User: The target is a bacterial DinB-like domain-containing protein, and the binder is a 64-residue minibinder.

Target sequence: MNSLKIFLDEQKEYLLESYAKLLLISDGEASSKQDGKWSKKEILGHLIDSASNNHQRFVRAQFKDDLVFPGYDQNEWVRVQNYQYVNWFALVELWKGFNFLIAHLATEIPDNILREPRTNHNLFDIAYIEVPKEQPATLDYFIRDYFVHLKHHMEQIVA

Starting binder: LSVIPYEDYDDPDSPNPDLEEFRRHVAELARLKAAGQEAGLTQSEIVRYAVAEIRAYLRRLAAR

Folding the sequences together gives this model.
């Protein structure tokens, strides 16, 4: 596993490439919706919700000892936000800005805080790739997990 | 950098100069994609040109 700084440099490049691809999608295409499936606006909205929740987690993790955070109901979050009725380019700009803020935040975290093993965590419940309850978790892992989830959904928009 | 209120994105007649410049930028990206496809470029090559244009756009905004 490469250092988090090298990893984050790679993520910044991925974010910029994804931003280019997102800007090439029309508002009409992004609004296309099949019953029972999220539109591209709703998938991007879910990534905005993920940014919103995880930004707070990565901030709070730096001044407490555990990695215990509220989960959230992703389907209800997307439902109440009504992302389907927001202009695509407004969503793209928010997604871009929020994720570059997260990348900046993560780059500035001291290495000792990133790497501290934390036995008290709920990443068995809230991480995209779960960490078993009995296994210590790190903020470094949790930040990497955030971008793995981001890529999974981005591929659904720009595959 | 630029400030575009959320509601302006939906207004085709918005007089906001930052939105007008953003729309020109998006139109330029669409032209780059179309030209690259006609020239037989791969998606990766087209994205590389699009990223270069985005960097140029962001530099222009920062210089304002």
């Amino acid at each position: 596993m490469n250092s988090l700084k090298i990893f984050l440099d790679e993520q910044k490049e991925y974010l910029l490439e994804s931003y280019a691809k997102l800007l090439l999608i029309s508002d009409g295409e992004a609004s296309s919706k099949q019953d029972g499936k999220w539109s591209k606006k709703e998938i991007l909205g879910h990534l905005i919700d993920s940014a919103s929740n995880n930004h707070q987690r990565f901030v709070r993790a730096q001044f407490k000892d555990d990695l215990v955070f509220p989960g959230y109901d992703q389907n209800e979050w997307v439902r109440v936000q009504n992302y389907q009725y927001v202009n695509w380019f407004a969503l793209v700009e928010l997604w871009k800005g929020f994720n570059f803020l997260i990348a900046h935040l993560a780059t500035e975290i001291p290495d000792n805080i990133l790497r501290e093993p934390r036995t008290n965590h709920n990443l068995f419940d809230i991480a995209y790739i779960e960490v078993p309850k009995e296994q210590p978790a790190t903020l470094d892992y949790f930040i990497r997990d955030y971008f793995v989830h981001l890529k999974h959904h981005m591929e659904q928009i720009v595959a | 950098l630029s400030v575009i209120p959320y509601e302006d994105y939906d207004d085709p007649d918005s007089p906001n100069p930052d939105l007008e410049e953003f729309r020109r930028h998006v139109a330029e990206l669409a032209r780059l994609k179309a030209a690259g496809q006609e020239a037989g470029l791969t998606q990766s090559e087209i994205v590389r040109y699009a990223v270069a244009e985005i960097r140029a756009y962001l530099r222009r905004l920062a210089a304002r």

What is the site like?

Reply: It is mostly helical. One stretch of the target, Leu16 to Leu24, mixes nonpolar side chains with charged Glu17 and Lys21. Another runs from loop residues Val86 and Asn87 into a helix bearing Phe89, Ala90 and Glu93. All structures and binding effects here are computed, not measured. Each candidate is compared with the template, the best design so far.

User: Should the binder with asparagine in place of Lys33 and phenylalanine in place of Ile54 bind worse than the start?

Reply: Yes, it is predicted to bind far worse. Lys33, in binder helix 2, rests on target Leu24, while Ile54, in helix 3, fits against target Tyr19, Ala20 and Leu23. The candidate has no reliable pose. The ring may be too bulky, or asparagine too short, but their effects cannot be separated.

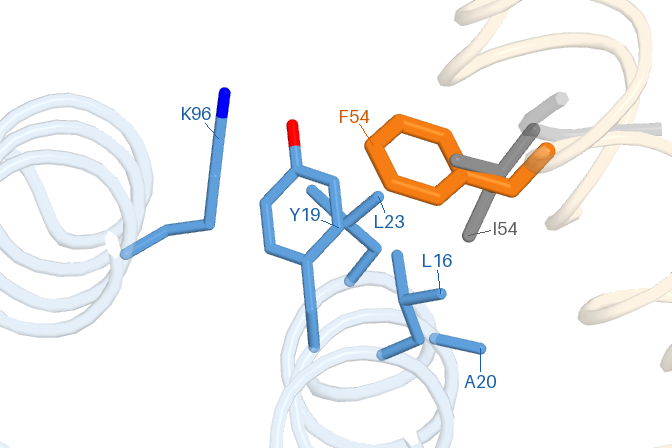
Phenylalanine (orange) in place of Ile54 (gray), with target residues including Tyr19, Ala20 and Leu23 in blue. Dashes in these pictures mark polar contacts in a single prediction; only those that persist from model to model count as bonds in the text.

User: Should I expect serine in place of Tyr9 and tyrosine in place of Val26 to boost binding?

Reply: No, expect a steep decline. Tyr9, in helix 1, lies against target Asn87, Phe89 and Ala90, and Val26 meets the same Phe89 from helix 2. No convincing complex emerges, perhaps because shrinking one neighbor of that ring and enlarging another spoils the fit.

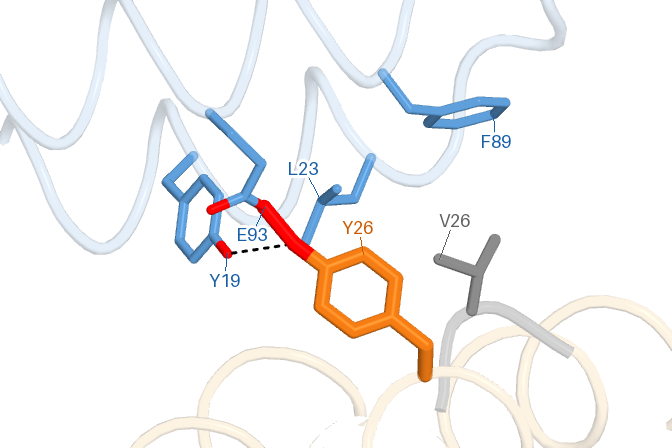
Tyrosine in place of Val26, with target Tyr19, Leu23, Phe89 and Glu93.

User: Does phenylalanine in place of Tyr6 make it bind better?

Reply: Yes, predicted binding goes up, and this becomes the template. The helix 1 ring keeps its contacts with target Val86 and Ala90 and adds Leu94. Without the hydroxyl, it probably suits this nonpolar patch better.

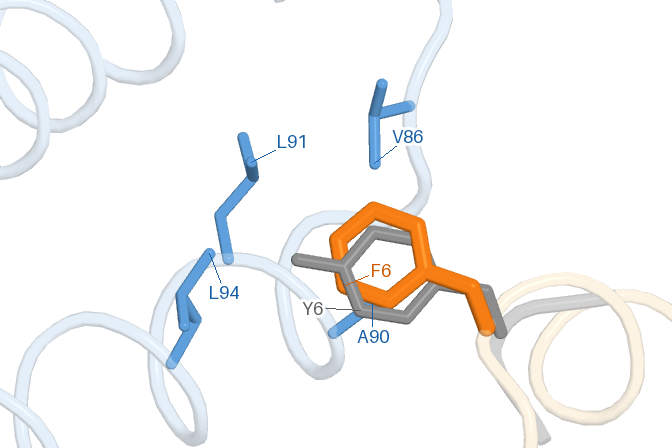
Phenylalanine in place of Tyr6, with target Val86, Ala90, Leu91 and Leu94.

User: Would asparagine in place of Val47 weaken binding?

Reply: Yes, the prediction is far worse than the template. Val47, in helix 3, sits against target Glu17 and Lys21, and the candidate cannot be placed with confidence. Those charged residues have hydrocarbon stems, which may prefer valine to a polar amide.

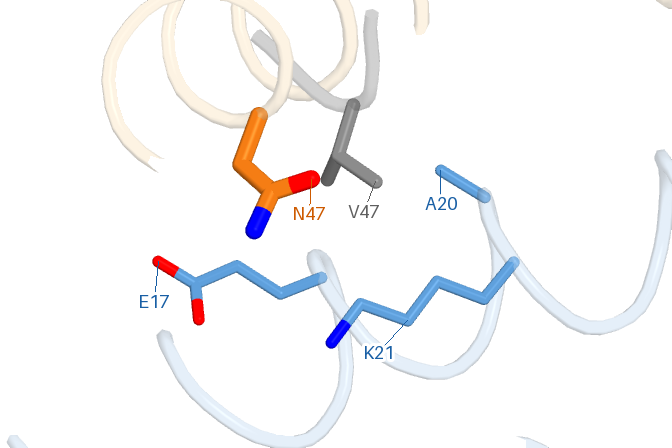
Asparagine in place of Val47, with target Glu17, Ala20 and Lys21.

User: Is a boost likely from alanine in place of Ile46?

Reply: No, a large decline is predicted. Ile46, in helix 3, only grazes target Leu24, yet alanine leaves the pose uncertain. So light a contact does not explain the loss; isoleucine may support the binder's own fold.

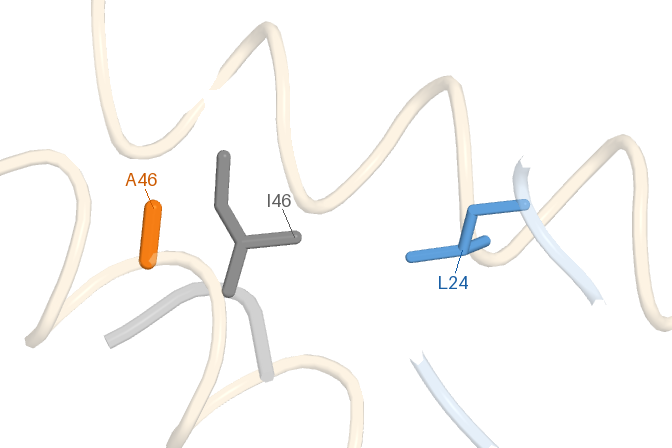
Alanine in place of Ile46, with target Leu24.

User: Does asparagine in place of Tyr9 improve binding?

Reply: No, modelled binding is far worse. The ring that covers target Asn87, Phe89 and Ala90 is gone, and no dependable pose remains. A small polar side chain probably cannot replace that broad surface.

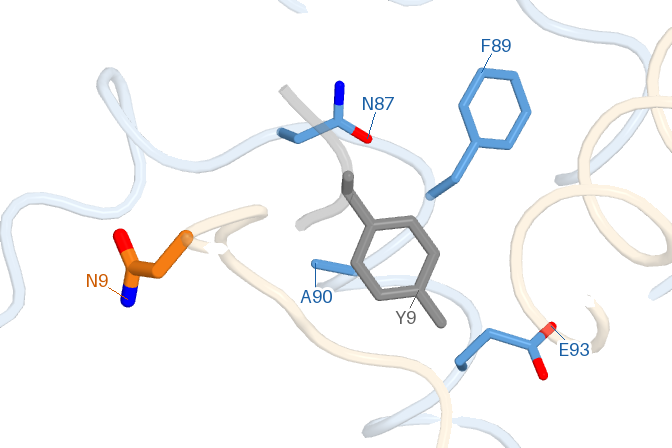
Asparagine in place of Tyr9, laid onto the template's pose, with target Asn87, Phe89, Ala90 and Glu93.

User: Should the candidate with tyrosine in place of Val47 and glutamine in place of Ala50 bind worse?

Reply: Yes, far worse by prediction. In the template, Val47 meets target Glu17 and Lys21, while Ala50, a turn along helix 3, brushes target Ala20 and Leu24. The candidate's placement is unresolved. Either larger side chain could hold the helices apart.

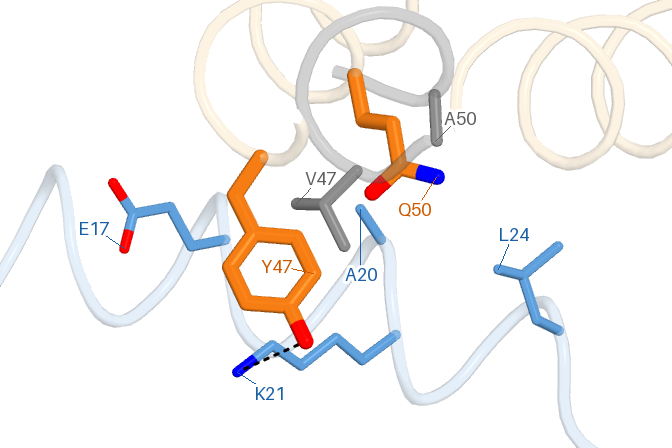
Tyrosine in place of Val47 and glutamine in place of Ala50, with target Glu17, Ala20, Lys21 and Leu24.

User: Should I expect a gain from glutamate in place of Val26 and arginine in place of Ala50?

Reply: No, expect a large drop. Small nonpolar residues facing target Phe89, and target Ala20 and Leu24, become long and charged, and no trustworthy pose results. Burying charge is generally costly, though either substitution could be responsible.

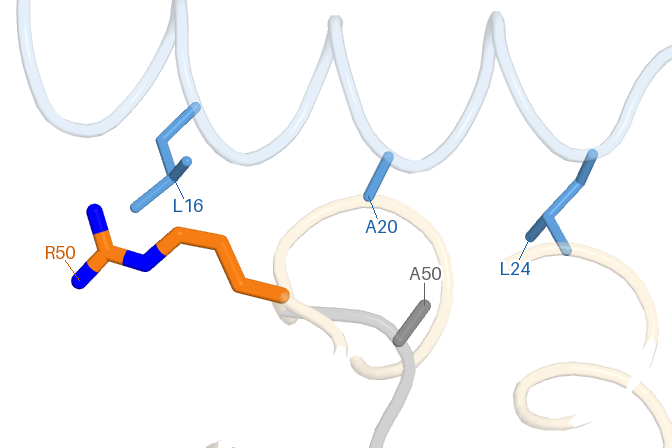
Arginine in place of Ala50, laid onto the template's pose, with target Leu16, Ala20 and Leu24.

User: Do glutamine in place of Glu20 and tyrosine in place of Gln43 make it bind better?

Reply: Yes, computed binding rises, and both join the template. Binder position 20, in helix 2, has no lasting target contact either way. Gln43, in helix 3, skims target Lys21, Val158 and Ala159, whereas tyrosine settles against Lys21; binder Val47 loses its contact with target Glu17. A ring along the lysine stem plausibly helps, but neither substitution is tested alone.

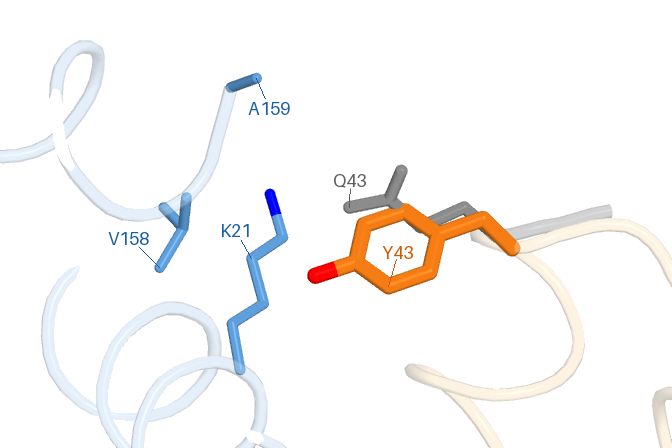
Tyrosine in place of Gln43, with target Lys21, Val158 and Ala159.

User: Would alanine in place of Asp10 and isoleucine in place of Phe22 bind worse than this template?

Reply: Yes, the predicted loss is large. Asp10, in helix 1, hydrogen-bonds to target Asn87, which alanine hardly reaches. Phe22, in helix 2, spans target Leu23, Phe89 and Glu93, and isoleucine keeps only Glu93. Binder Tyr9 also picks up that glutamate, apparently too little to compensate.

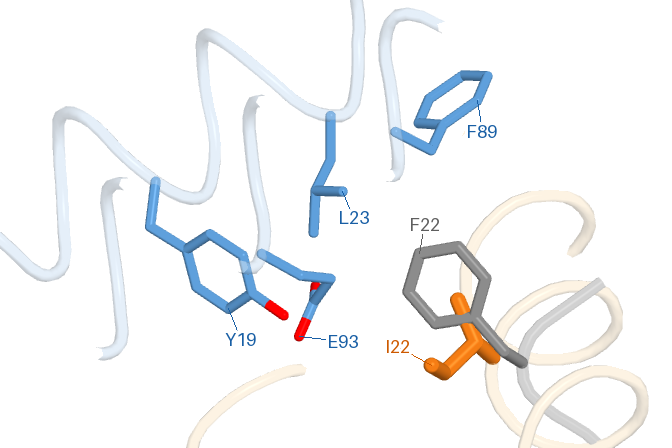
Isoleucine in place of Phe22, with target Tyr19, Leu23, Phe89 and Glu93.

User: Should tryptophan in place of Val26 boost binding?

Reply: No, expect a sharp decline. Tryptophan keeps valine's contact with target Phe89 and adds a hydrogen bond to the backbone of target Leu23, so the contacts do not explain it. Its bulk may strain the surrounding packing.

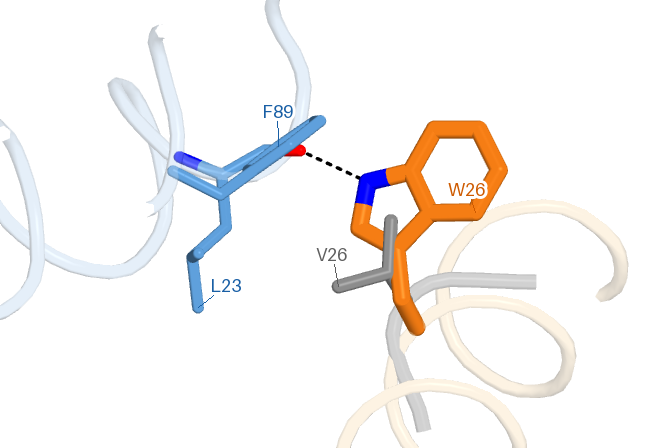
Tryptophan in place of Val26, with target Leu23 and Phe89.

User: Does glutamate in place of Ala52 help?

Reply: No, predicted binding stays about the same, so the template stands. Neither side chain at this helix 3 position engages the target steadily, which probably explains why the charge is tolerated.

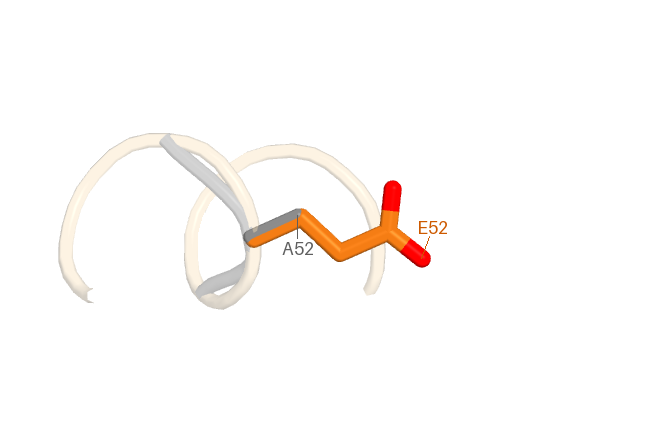
Glutamate in place of Ala52, with no target residue close enough to draw.

User: Should leucine in place of Ile54 and serine in place of Leu58 weaken binding?

Reply: Yes, it is expected to bind worse. At binder position 54, leucine keeps target Tyr19 and Ala20 but loses Leu23. Further along helix 3, serine gives up a faint contact with target Lys96, and binder Arg55 stops resting on target Leu16. Isoleucine's branching may fit better, though the pairing leaves that open.

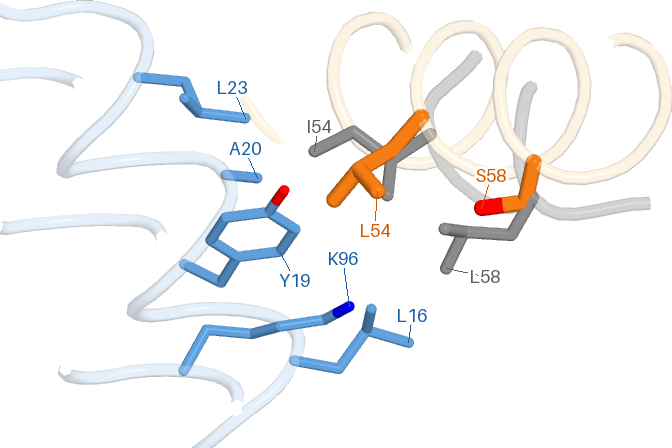
Leucine in place of Ile54 and serine in place of Leu58, with target Leu16, Tyr19, Ala20, Leu23 and Lys96.

User: Should I expect aspartate in place of Leu58 to boost binding?

Reply: Yes, a boost is predicted, and this becomes the template. The contacts offer no explanation: leucine grazes target Lys96, while aspartate has no steady partner. Binder Phe22 also loses target Leu23, and binder Arg55 loses its salt bridge to target Glu13 and its packing against Leu16. Aspartate may simply suit an exposed position near a lysine.

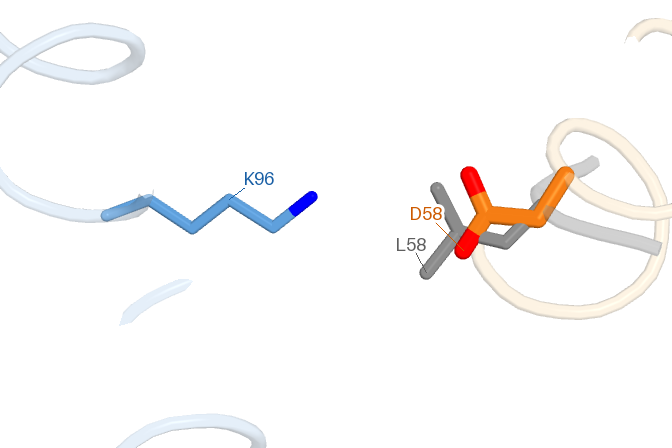
Aspartate in place of Leu58, with target Lys96.

User: Do phenylalanine in place of Tyr9 and leucine in place of Tyr49 improve binding?

Reply: No, modelled binding is about the same, and neither is kept. Phenylalanine covers target Asn87, Phe89 and Ala90 as tyrosine does, suggesting that the ring matters more than its hydroxyl. Binder position 49, in helix 3, makes no consistent target contact before or after.

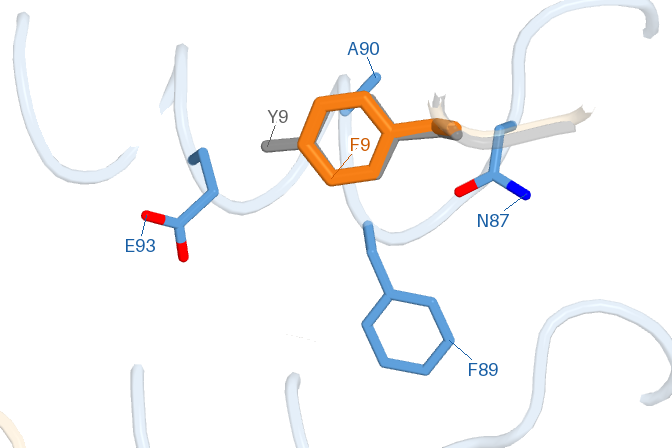
Phenylalanine in place of Tyr9, with target Asn87, Phe89, Ala90 and Glu93.

User: Would asparagine in place of Asp10 make binding worse?

Reply: No, it is predicted to roughly match the template, which keeps aspartate. Asparagine loses the hydrogen bond to target Asn87 and only brushes it, but binder Tyr9 gains a backbone hydrogen bond to that residue. One bond may offset the other.

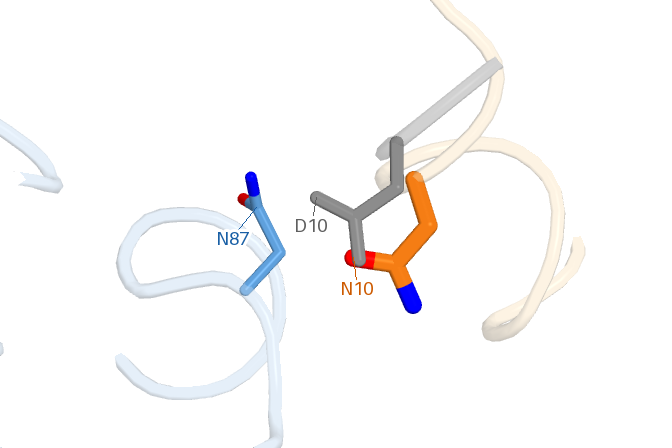
Asparagine in place of Asp10, with target Asn87.

User: Is a gain likely with asparagine in place of Tyr9 and methionine in place of Arg55?

Reply: No, expect a large decline. Binder position 9 lets go of target Asn87, Phe89 and Ala90, and position 55, in helix 3, loses a light touch on target Leu16. The binder seems to shift: its Ile4 now meets target Phe89 and Ala90, and its Phe6 forms a backbone-to-backbone hydrogen bond with target Asn87. The result agrees with asparagine alone at position 9, leaving methionine's share unknown.

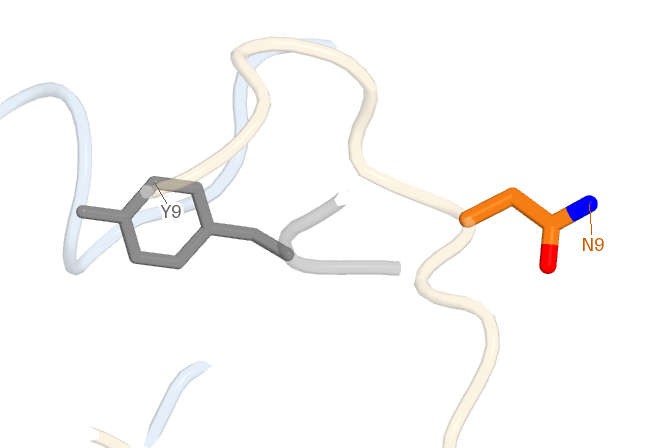
Asparagine in place of Tyr9, with the old binder laid onto the new pose and no target residue close enough to draw.

User: Does methionine in place of Phe6 make it bind better?

Reply: No, computed binding is about the same, so phenylalanine stays. Methionine holds target Val86 and Ala90 but not Leu94. Nonpolar character may therefore count for more here than that extra contact.

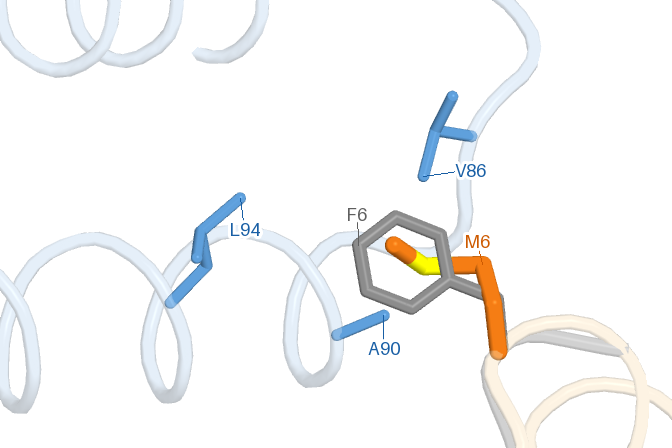
Methionine in place of Phe6, with target Val86, Ala90 and Leu94.

User: Should tryptophan in place of both Leu29 and Ala50 bind worse than the template?

Reply: Yes, far worse in the prediction. Leu29, in helix 2, leans on target Leu23, and Ala50 now sits against target Leu24. The candidate finds no credible pose, possibly because there is no room for one or both large rings.

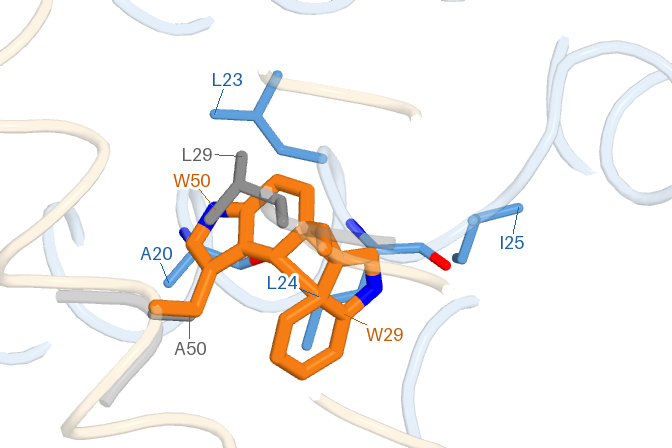
Tryptophan in place of Leu29 and Ala50, laid onto the template's pose, with target Ala20, Leu23, Leu24 and Ile25.

User: Which design is best overall?

Reply: The one with phenylalanine in place of Tyr6, glutamine in place of Glu20, tyrosine in place of Gln43 and aspartate in place of Leu58. It is predicted to bind far better than the start, with a confidently modelled interface.

Its sequence: LSVIPFEDYDDPDSPNPDLQEFRRHVAELARLKAAGQEAGLTYSEIVRYAVAEIRAYDRRLAAR

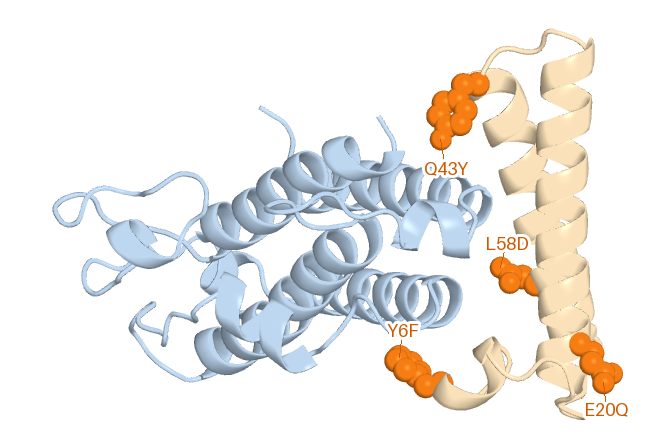
The whole final complex, with the target pale blue, the binder pale orange and side chains that differ from the start as orange spheres.

User: What does this target want from a binder?

Reply: The predictions favor closely fitted, mostly nonpolar contacts from all three helices. In helix 1, that means phenylalanine or methionine at position 6 against target Val86 and Ala90, an aromatic ring at 9 over target Asn87, Phe89 and Ala90, and aspartate or asparagine at 10 beside that Asn87.

In helix 2, the favored design sets Phe22 and compact Val26 against target Phe89, Leu29 against target Leu23, and Lys33 against target Leu24, with a hydrogen bond to its backbone. In helix 3, Tyr43 and Val47 meet target Lys21, small Ala50 meets target Leu24, Val51 meets target Leu16, and Ile54 spans target Tyr19, Ala20 and Leu23. Evidence for binder positions 22, 29, 33, 43, 50 and 54 comes only from paired substitutions, and 51 is never varied. The predictions also favor binder Ile46 and Asp58 despite little direct contact.

They argue against losing the ring at binder position 9, tryptophan at 26, alanine at 46 and asparagine at 47. Every candidate that enlarges Ala50 also fares far worse, though always alongside another substitution.